# Substitutions in a minibinder against a Pedobacter uracil-DNA glycosylase-like protein

The target is a uracil-DNA glycosylase-like domain-containing protein from Pedobacter.

Target sequence: MYSVTEISRQYQPAKVLLLFVSEAPGGGDKHFYLGNTNLFRTIYLAFSEVFGDFKSVEDFLQFFKGTGCFLEHLTCTPIDKSSVKIRKNQRQGGIEQLAHKIRTYQPRLIMILMKSIEQEVKESIDLSGLSFIEEIAVTCYPAGTESNRLACIRDTRVIISKLASILT

Starting binder sequence: MSRFERRIERYLDEIARRLGPRRRRKARRAIQIFVINMGIDDNSDEAIRALRRVVRFIYLGFELEDRR

A model of the two together, with the target as the first chain:
Amino acid sequence: MYSVTEISRQYQPAKVLLLFVSEAPGGGDKHFYLGNTNLFRTIYLAFSEVFGDFKSVEDFLQFFKGTGCFLEHLTCTPIDKSSVKIRKNQRQGGIEQLAHKIRTYQPRLIMILMKSIEQEVKESIDLSGLSFIEEIAVTCYPAGTESNRLACIRDTRVIISKLASILT
Amino acid sequence: MSRFERRIERYLDEIARRLGPRRRRKARRAIQIFVINMGIDDNSDEAIRALRRVVRFIYLGFELEDRR
């Protein structure tokens, strides 16, 4: 029933400053902008540590939008995890669409939310033609181990500080 | 002037008093970006709460600038 574009549309800020990039939209009824993914919970926690608790998923998402944060995906469709080769092909197939989105949003900061997509996302950034992205950061996807989750939280808090510096 | 707008001016007056007119101008621009991006009822309790958080964020930015 939902499309990924429809779910995220209401949360797209007019001025995107910090663009988070993850590998793929969730399958089924899981989406970052529905507040029901591991990634959402991790980013929510990082923001909460800086700004204090939010009253609800909606309260957080409106604040996230307000500060110029947005989240996009490298691929247009959920990832096929059954084959390393198919997954790699899906990632490479997303490079041009992501480049177009980055050119459109003109973010000043990008956070890559998985080390294994860093190469493809950086290729998208290069193809976008933007010359004024101030920082490209990379962190672990927050799954598998507590160490990955903690690294993602730490790195997200660091990029939040850079966003504060950009705003002022 | 709305409740939200009055609250913004109150924060900006405080920033001007504590940190000077240059930082008042910077804070106003940051808040304007927030207002543009929110696209919601300015008078809601959610908007007021979020504004408080944004002002805290602005002070963090000034603090980081001072450390350089």
């Amino acid at each position: 029933m939902y499309s990924v574009t429809e779910i995220s549309r209401q949360y797209q800020p007019a001025k995107v400053l910090l663009l988070f990039v993850s590998e793929a939209p969730g399958g089924g009824d899981k989406h970052f902008y529905l507040g029901n993914t591991n990634l959402f919970r991790t980013i929510y926690l990082a923001f909460s540590e800086v700004f204090g608790d939010f009253k609800s998923v909606e309260d957080f998402l409106q604040f996230f939008k307000g500060t110029g944060c947005f989240l996009e995906h490298l691929t247009c469709t959920p990832i096929d995890k059954s084959s390393v080769k198919i997954r790699k092909n899906q990632r490479q197939g997303g490079i041009e669409q992501l480049a177009h989105k980055i050119r459109t949003y003109q973010p000043r900061l990008i956070m890559i939310l998985m080390k294994s997509i860093e190469q493809e996302v950086k290729e998208s950034i290069d193809l976008s033609g933007l010359s004024f992205i101030e920082e490209i950061a990379v962190t672990c996807y927050p799954a598998g181990t507590e160490s990955n989750r903690l690294a993602c939280i730490r790195d997200t808090r660091v990029i939040i500080s850079k966003l504060a510096s950009i705003l002022t | 002037m709305s409740r939200f707008e009055r609250r913004i001016e109150r924060y900006l007056d405080e920033i001007a008093r504590r940190l000077g007119p240059r930082r008042r101008r910077k804070a106003r621009r940051a808040i304007q970006i927030f207002v543009i991006n929110m696209g919601i009822d300015d008078n809601s309790d959610e908007a007021i709460r979020a504004l408080r958080r944004v002002v805290r964020f602005i002070y963090l930015g000034f603090e980081l600038e001072d450390r350089r």

Every structure and outcome here was computed, and none was measured.

## Round 1: I33P and R53E

I33P with R53E was predicted to be very harmful. In the binder's third helix, R53 had formed a salt bridge with target D59, hydrogen-bonded to the D53 backbone and lain against F51, F54 and F63. Glutamate kept only the F63 contact, and its negative charge probably suited this acidic neighborhood poorly. Proline gave up I33's contact with target K15 and may also have distorted the second helix. The starting binder remained the working design.

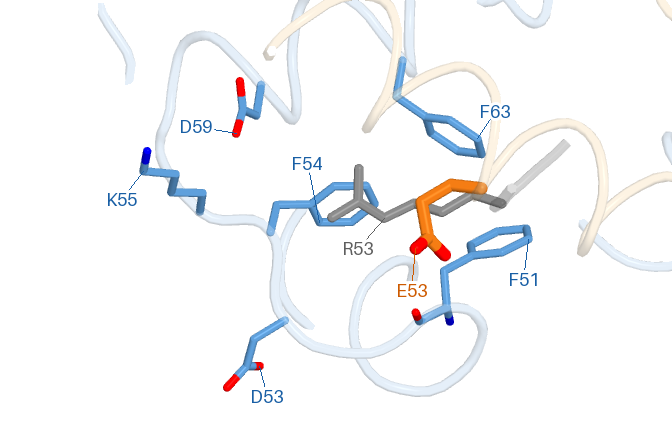
R53E near target D53, D59 and F63, with the old side chain gray, the new one orange and target residues blue. Throughout, dashed lines are the polar contacts of just the one model drawn; the text goes by what most predictions agree on, which may be fewer bonds.

## Round 2: F34W and G61Q

With F34W and G61Q, the modelled interaction got much weaker. Both larger side chains found more to touch: tryptophan, in the second helix, reached target T67 as well as G66, and glutamine, in the third, settled against target A164 and S165. However, binder K26 lost its hydrogen bond to the target's T168 backbone, and binder I33 and F57 lost contacts too. The added bulk may have shifted the helices. Neither substitution was kept.

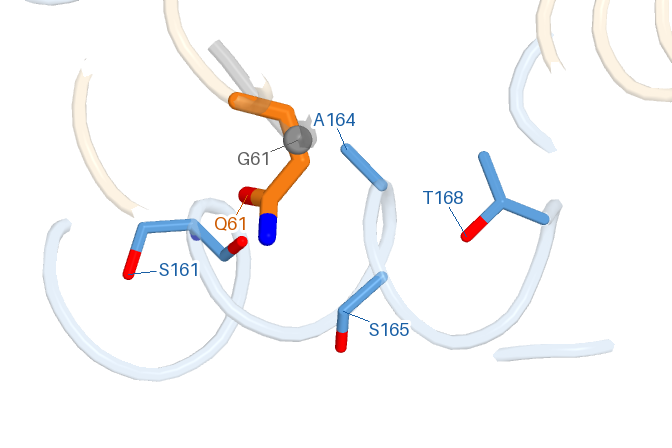
G61Q beside target A164, S165 and T168.

## Round 3: F34A and L64F

F34A and L64F together were predicted to destabilize the complex greatly and were set aside. Binder F34 had covered target G66, which alanine hardly reached. Glycine leaves its backbone exposed, so a broad ring may make a good cover for it. Phenylalanine at binder position 64 added target K162 and S165 to the existing S161 contact, while binder K26 again lost its hydrogen bond.

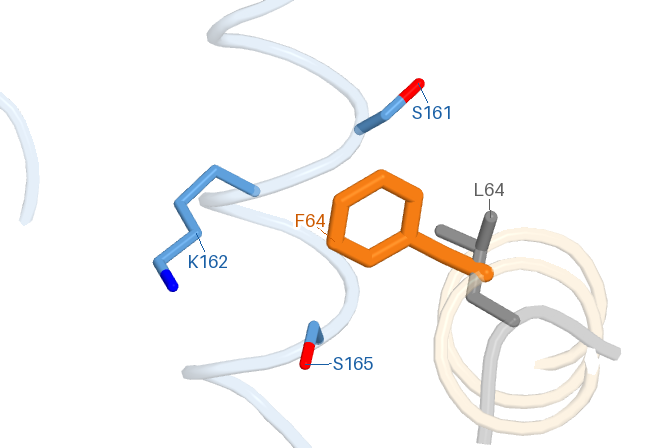
L64F beside target S161, K162 and S165.

## Round 4: M38L and D42L

The predicted effect of M38L and D42L, both in the loop between the binder's second and third helices, was positive. Leucine 38 kept methionine's contact with target Q62 but left G66, and the backbone of binder G39 gained a hydrogen bond to Q62. Position 42 had no lasting target contact before or after. The loop may have settled into a better shape, or removing an aspartate may have suited the acidic target surface. Both substitutions entered the working design.

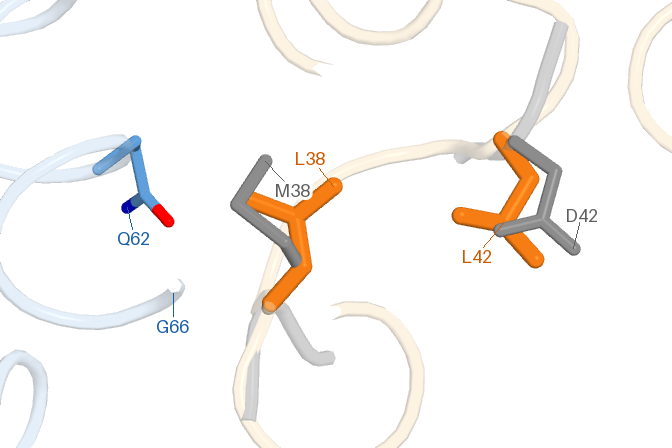
M38L and D42L, with target Q62 and G66.

## Round 5: I36N and L64I

I36N plus L64I was predicted to be harmless, but offered no gain and was not adopted. Binder position 36 only grazed target A14 with either side chain, and isoleucine 64 met target S161 as leucine had. Both positions seemed peripheral enough to accept these changes. The hydrogen bond from binder K26 disappeared here too, so its loss alone is unlikely to explain the earlier setbacks.

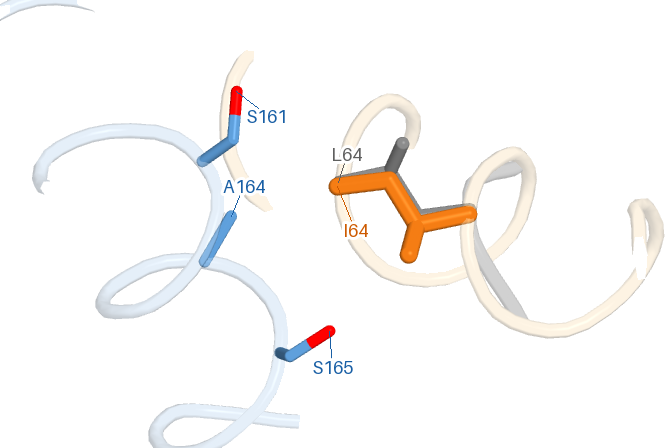
L64I near target S161, A164 and S165.

## Round 6: A30I and F34I

A30I and F34I, one turn apart in the second helix, were expected to hurt badly. Isoleucine 30 touched target T168 in addition to L167, whereas isoleucine 34 retained target G66 but lost F63. Nearby, binder N37 lost its contact with target K15 and its hydrogen bond to the G66 backbone, and binder L38 left target Q62. The two branched side chains may have changed how the helix sat. The pair was discarded.

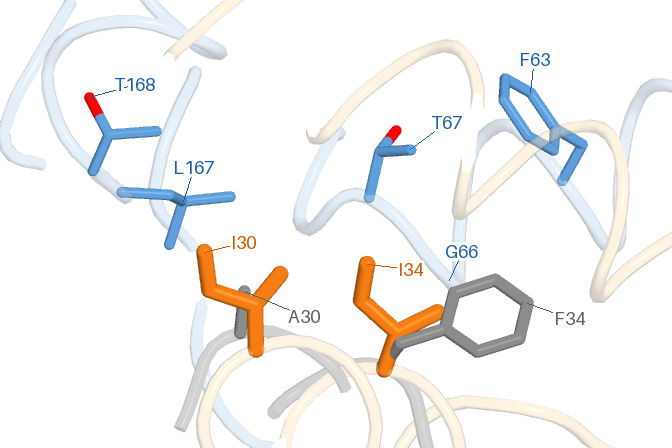
A30I and F34I facing target F63, G66, L167 and T168.

## Round 7: L38G and R53H

The modelled interaction weakened with L38G and R53H, so neither was retained. Glycine removed the loop's leucine contact with target Q62, and binder G39's hydrogen bond went with it. Histidine 53 still lay against target F54 and F63, but lacked arginine's salt bridge to D59 and hydrogen bond to the D53 backbone. Being shorter and mostly uncharged, it probably could not serve those polar partners.

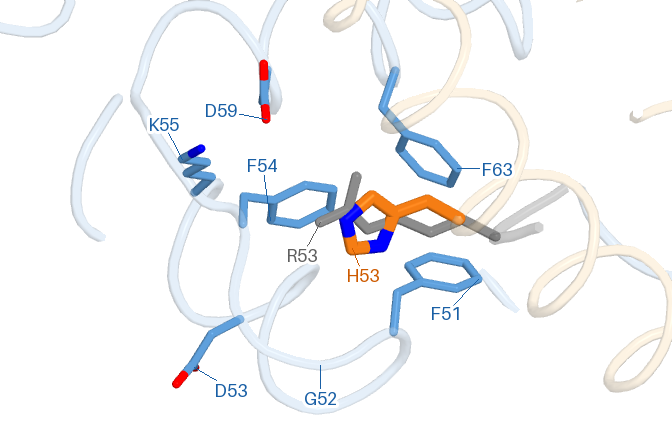
R53H among target D53, F54, D59 and F63.

## Round 8: A50L and F57L

A50L and F57L, both in the third helix, were predicted to stabilize the complex. Alanine 50 had scarcely reached target F63, while leucine rested against both F63 and Q62, plausibly filling an empty space. The smaller leucine at 57 gave up target I160 and L163 but held F51, T67, A164 and L167. Binder R56 gained a hydrogen bond to the target's V50 backbone, and binder G39 lost its bond to Q62. The pair joined the working design, though its members' contributions could not be separated.

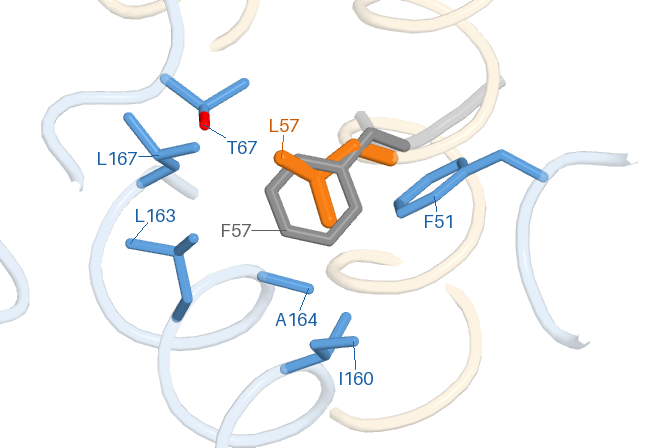
F57L among target F51, T67, I160, L163, A164 and L167.

## Round 9: F34L and N37F

F34L with N37F had a strongly negative predicted effect, and no reliable bound arrangement emerged. In the working design, binder N37 hydrogen-bonded to the backbones of target A14, K15 and G66. A phenylalanine side chain cannot make those bonds and needs more room. That offers a likely explanation, although the ring of binder F34 was removed from target G66 at the same time. Both substitutions were dropped.

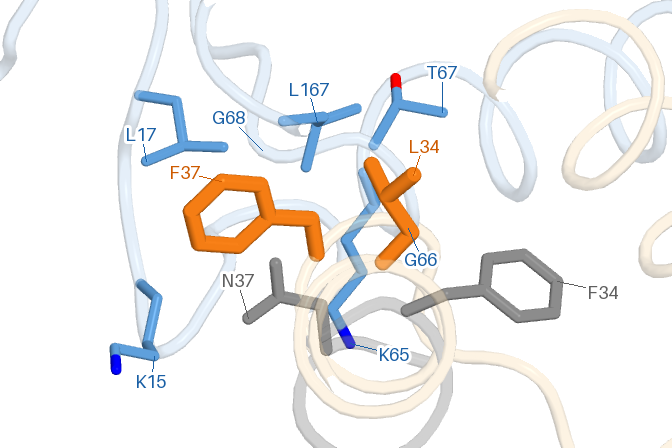
N37F and F34L laid onto the earlier design's pose, near target K15, K65, G66 and T67.

## Round 10: L38N and F62P

L38N and F62P were predicted to be severely harmful and were rejected. The model could not place this binder with confidence, leaving no new contacts to interpret. Previously, binder L38 had leaned on target Q62, and binder F62 on target T168. Proline lacks the backbone hydrogen that a helix needs and may have disrupted the end of the third helix, while asparagine made the loop less hydrophobic.

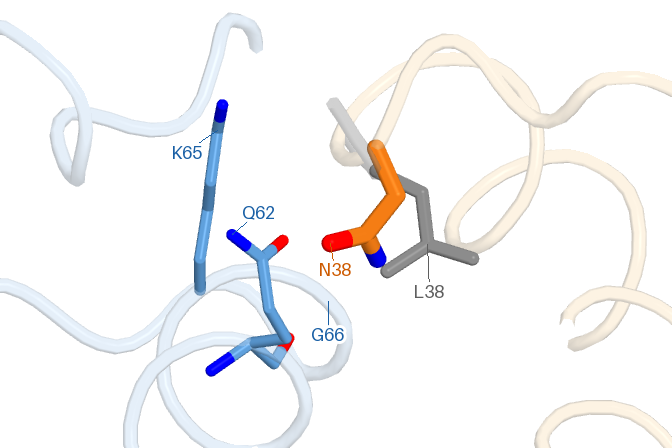
L38N with target Q62, K65 and G66.

## Round 11: G61Q and L64Y

G61Q, now paired with L64Y, was expected to hurt. Glutamine pressed against target A164, S165 and T168, which glycine had only brushed, but tyrosine failed to keep leucine's contact with S161. The binder's second helix gained some contacts, while its L57 lost target T67 and its L60 lost A164. As in round 2, filling the space at position 61 may have displaced useful neighbors. The working design was unchanged.

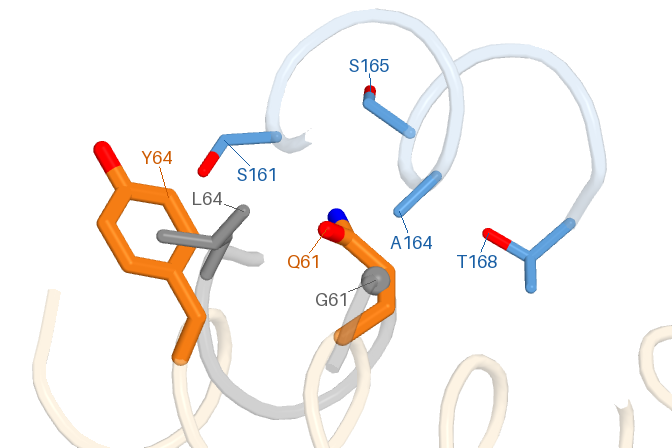
G61Q and L64Y opposite target S161, A164, S165 and T168.

## Round 12: E46R and R53K

With E46R and R53K, the modelled interaction got stronger. Binder E46 had placed a negative charge near target D59. Arginine turned that likely repulsion into a salt bridge and also lay along target E58. At binder position 53, arginine had by now lost its own bridge to D59. Lysine preserved the contacts with target F54 and F63 and extended hydrogen bonding from the D53 backbone to those of F51 and G52, its charged tip apparently suiting that loop's carbonyls. Either change could have helped, and both were carried forward.

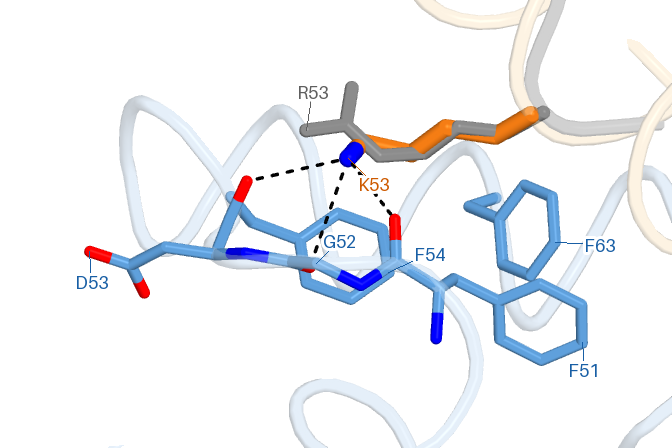
R53K beside target F51, G52, D53, F54 and F63.

## Round 13: I36E and V54F

The predicted effect of I36E and V54F was roughly neutral. Glutamate 36 stayed at the margin, just brushing target A14. Phenylalanine 54, in the third helix, exchanged valine's contact with target F63 for contacts with T67 and L167, while binder F34 picked up F63. This looked like a redistribution of packing with no net benefit, and it was not kept.

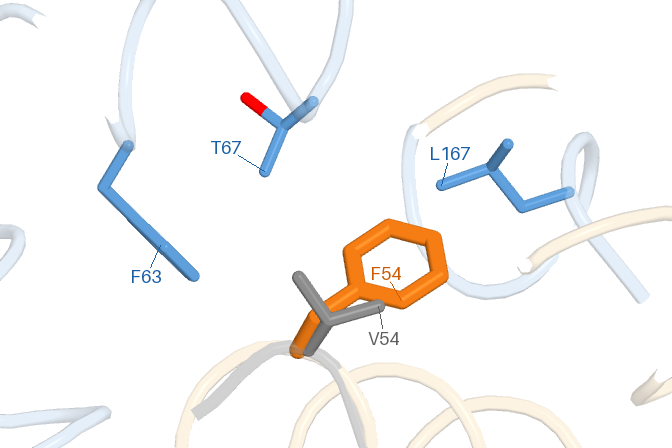
V54F near target F63, T67 and L167.

## Round 14: L57Q and F62I

L57Q combined with F62I was predicted to destabilize the complex substantially. Glutamine 57 still touched target F51 and A164 but lost T67 and L167, and a polar amide was probably a poor match for this largely hydrophobic patch. Isoleucine 62 did not maintain phenylalanine's contact with target T168. The working design kept both earlier residues.

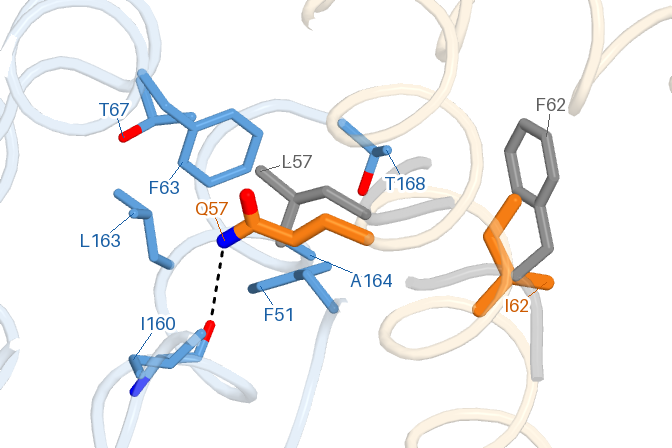
L57Q and F62I with target F51, T67, A164 and T168.

## Round 15: I8V and L57M

I8V and L57M were predicted to be harmless, with no advantage that warranted keeping them. Position 8, in the binder's first helix, had no persistent target contact with either residue. Methionine 57 reproduced leucine's contacts and added target L163. Alongside the previous round, this suggested that hydrophobic character mattered more here than exact shape.

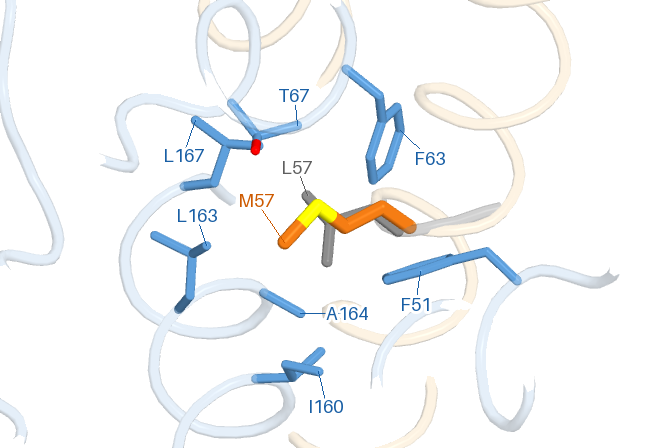
L57M among target F51, T67, L163, A164 and L167.

## Round 16: R49S and L50V

R49S and L50V left the modelled interaction about as strong as before. Serine gave up arginine's salt bridge with target D59, but also removed a positive charge from beside target K55, and these effects may have cancelled. Valine 50 touched target D59, Q62 and F63 just as leucine had, so a smaller hydrophobic side chain seemed sufficient. Neither was adopted.

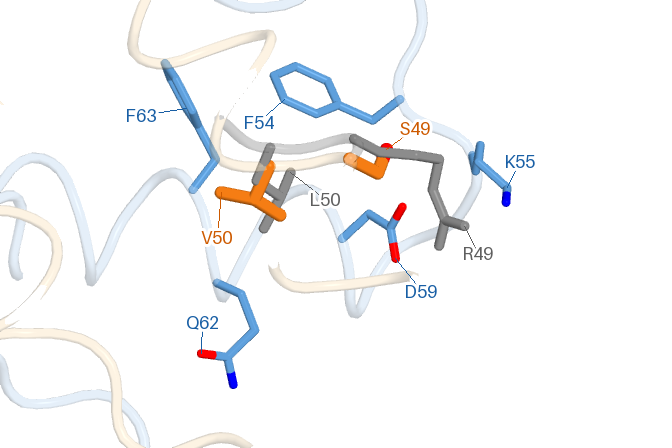
R49S and L50V near target K55, D59, Q62 and F63.

## Round 17: L60Y and F62H

L60Y with F62H was predicted to be harmful and went no further. Tyrosine 60, late in the third helix, reached target V50 and S161 as well as A164, but histidine 62 lost steady contact with target T168. Binder K26 also lost its bond to T168, and binder L57 slipped off target T67. The tyrosine's wider reach apparently did not compensate, and its bulk may have contributed to the shift.

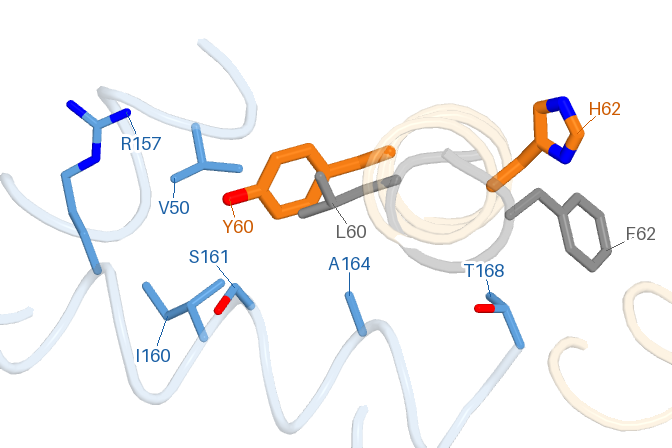
L60Y and F62H beside target V50, S161, A164 and T168.

## Round 18: L50D and I58S

L50D and I58S were expected to hurt considerably. Aspartate 50 lost leucine's packing against target D59 and Q62 and hardly reached F63. It also brought a negative charge toward D59, probably an unfavorable pairing. Serine 58 kept only a trace of isoleucine's contact with target T168, and binder I40, R46 and V54 each lost a contact as well. Both substitutions were discarded.

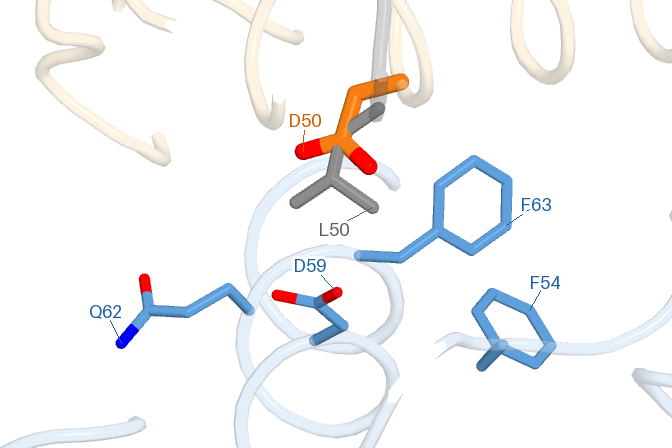
L50D facing target D59, Q62 and F63.

## Round 19: L50M and F62V

The predicted effect of L50M and F62V was negative, and neither was kept. Methionine 50 retained target D59 and F63 but lost Q62, while valine 62 had no stable contact with target T168. Every replacement of binder F62 had accompanied a weaker prediction. That suggested a role for its ring, although it was never changed alone.

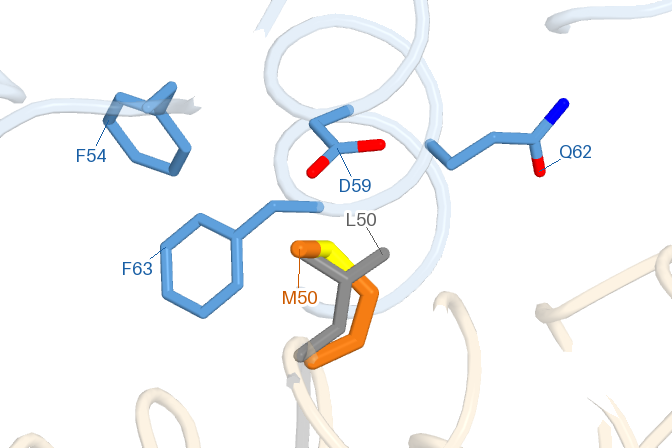
L50M near target D59, Q62 and F63.

## The final design and what the target favors

The best design was the working design from round 12, carrying M38L, D42L, E46R, A50L, R53K and F57L. Its modelled interaction was much stronger than that of the starting binder, and its interface was predicted with confidence.

Final binder sequence: MSRFERRIERYLDEIARRLGPRRRRKARRAIQIFVINLGIDLNSDRAIRLLRKVVRLIYLGFELEDRR

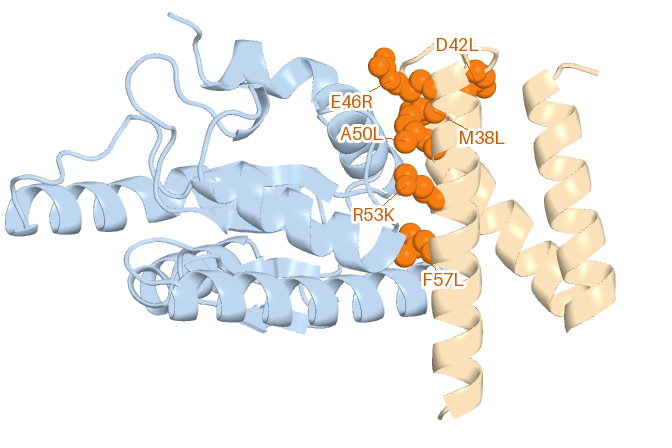
The final complex, with the target pale blue, the binder pale orange and the side chains that differ from the start as orange spheres.

Because substitutions came in pairs, the preferences at individual positions remain inferences. The predictions favored a hydrophobic face on the binder's third helix: leucine or valine at 50 against target Q62 and F63, and leucine or methionine at 57 against target F51, T67, A164 and L167. Beside that face they favored positive charge, with arginine at 46 for target D59 and lysine at 53 for the backbone of target F51, G52 and D53.

They also favored keeping binder N37 for its hydrogen bonds to the target backbone, F34 over target G66, L38 against target Q62, and I58 and F62 against target T168. Binder positions 8, 36 and 49 appeared more forgiving. The predictions argued against acidic side chains near target D59, polar replacements at the hydrophobic contacts, proline within the binding helices, and extra bulk at binder positions 60, 61 and 64.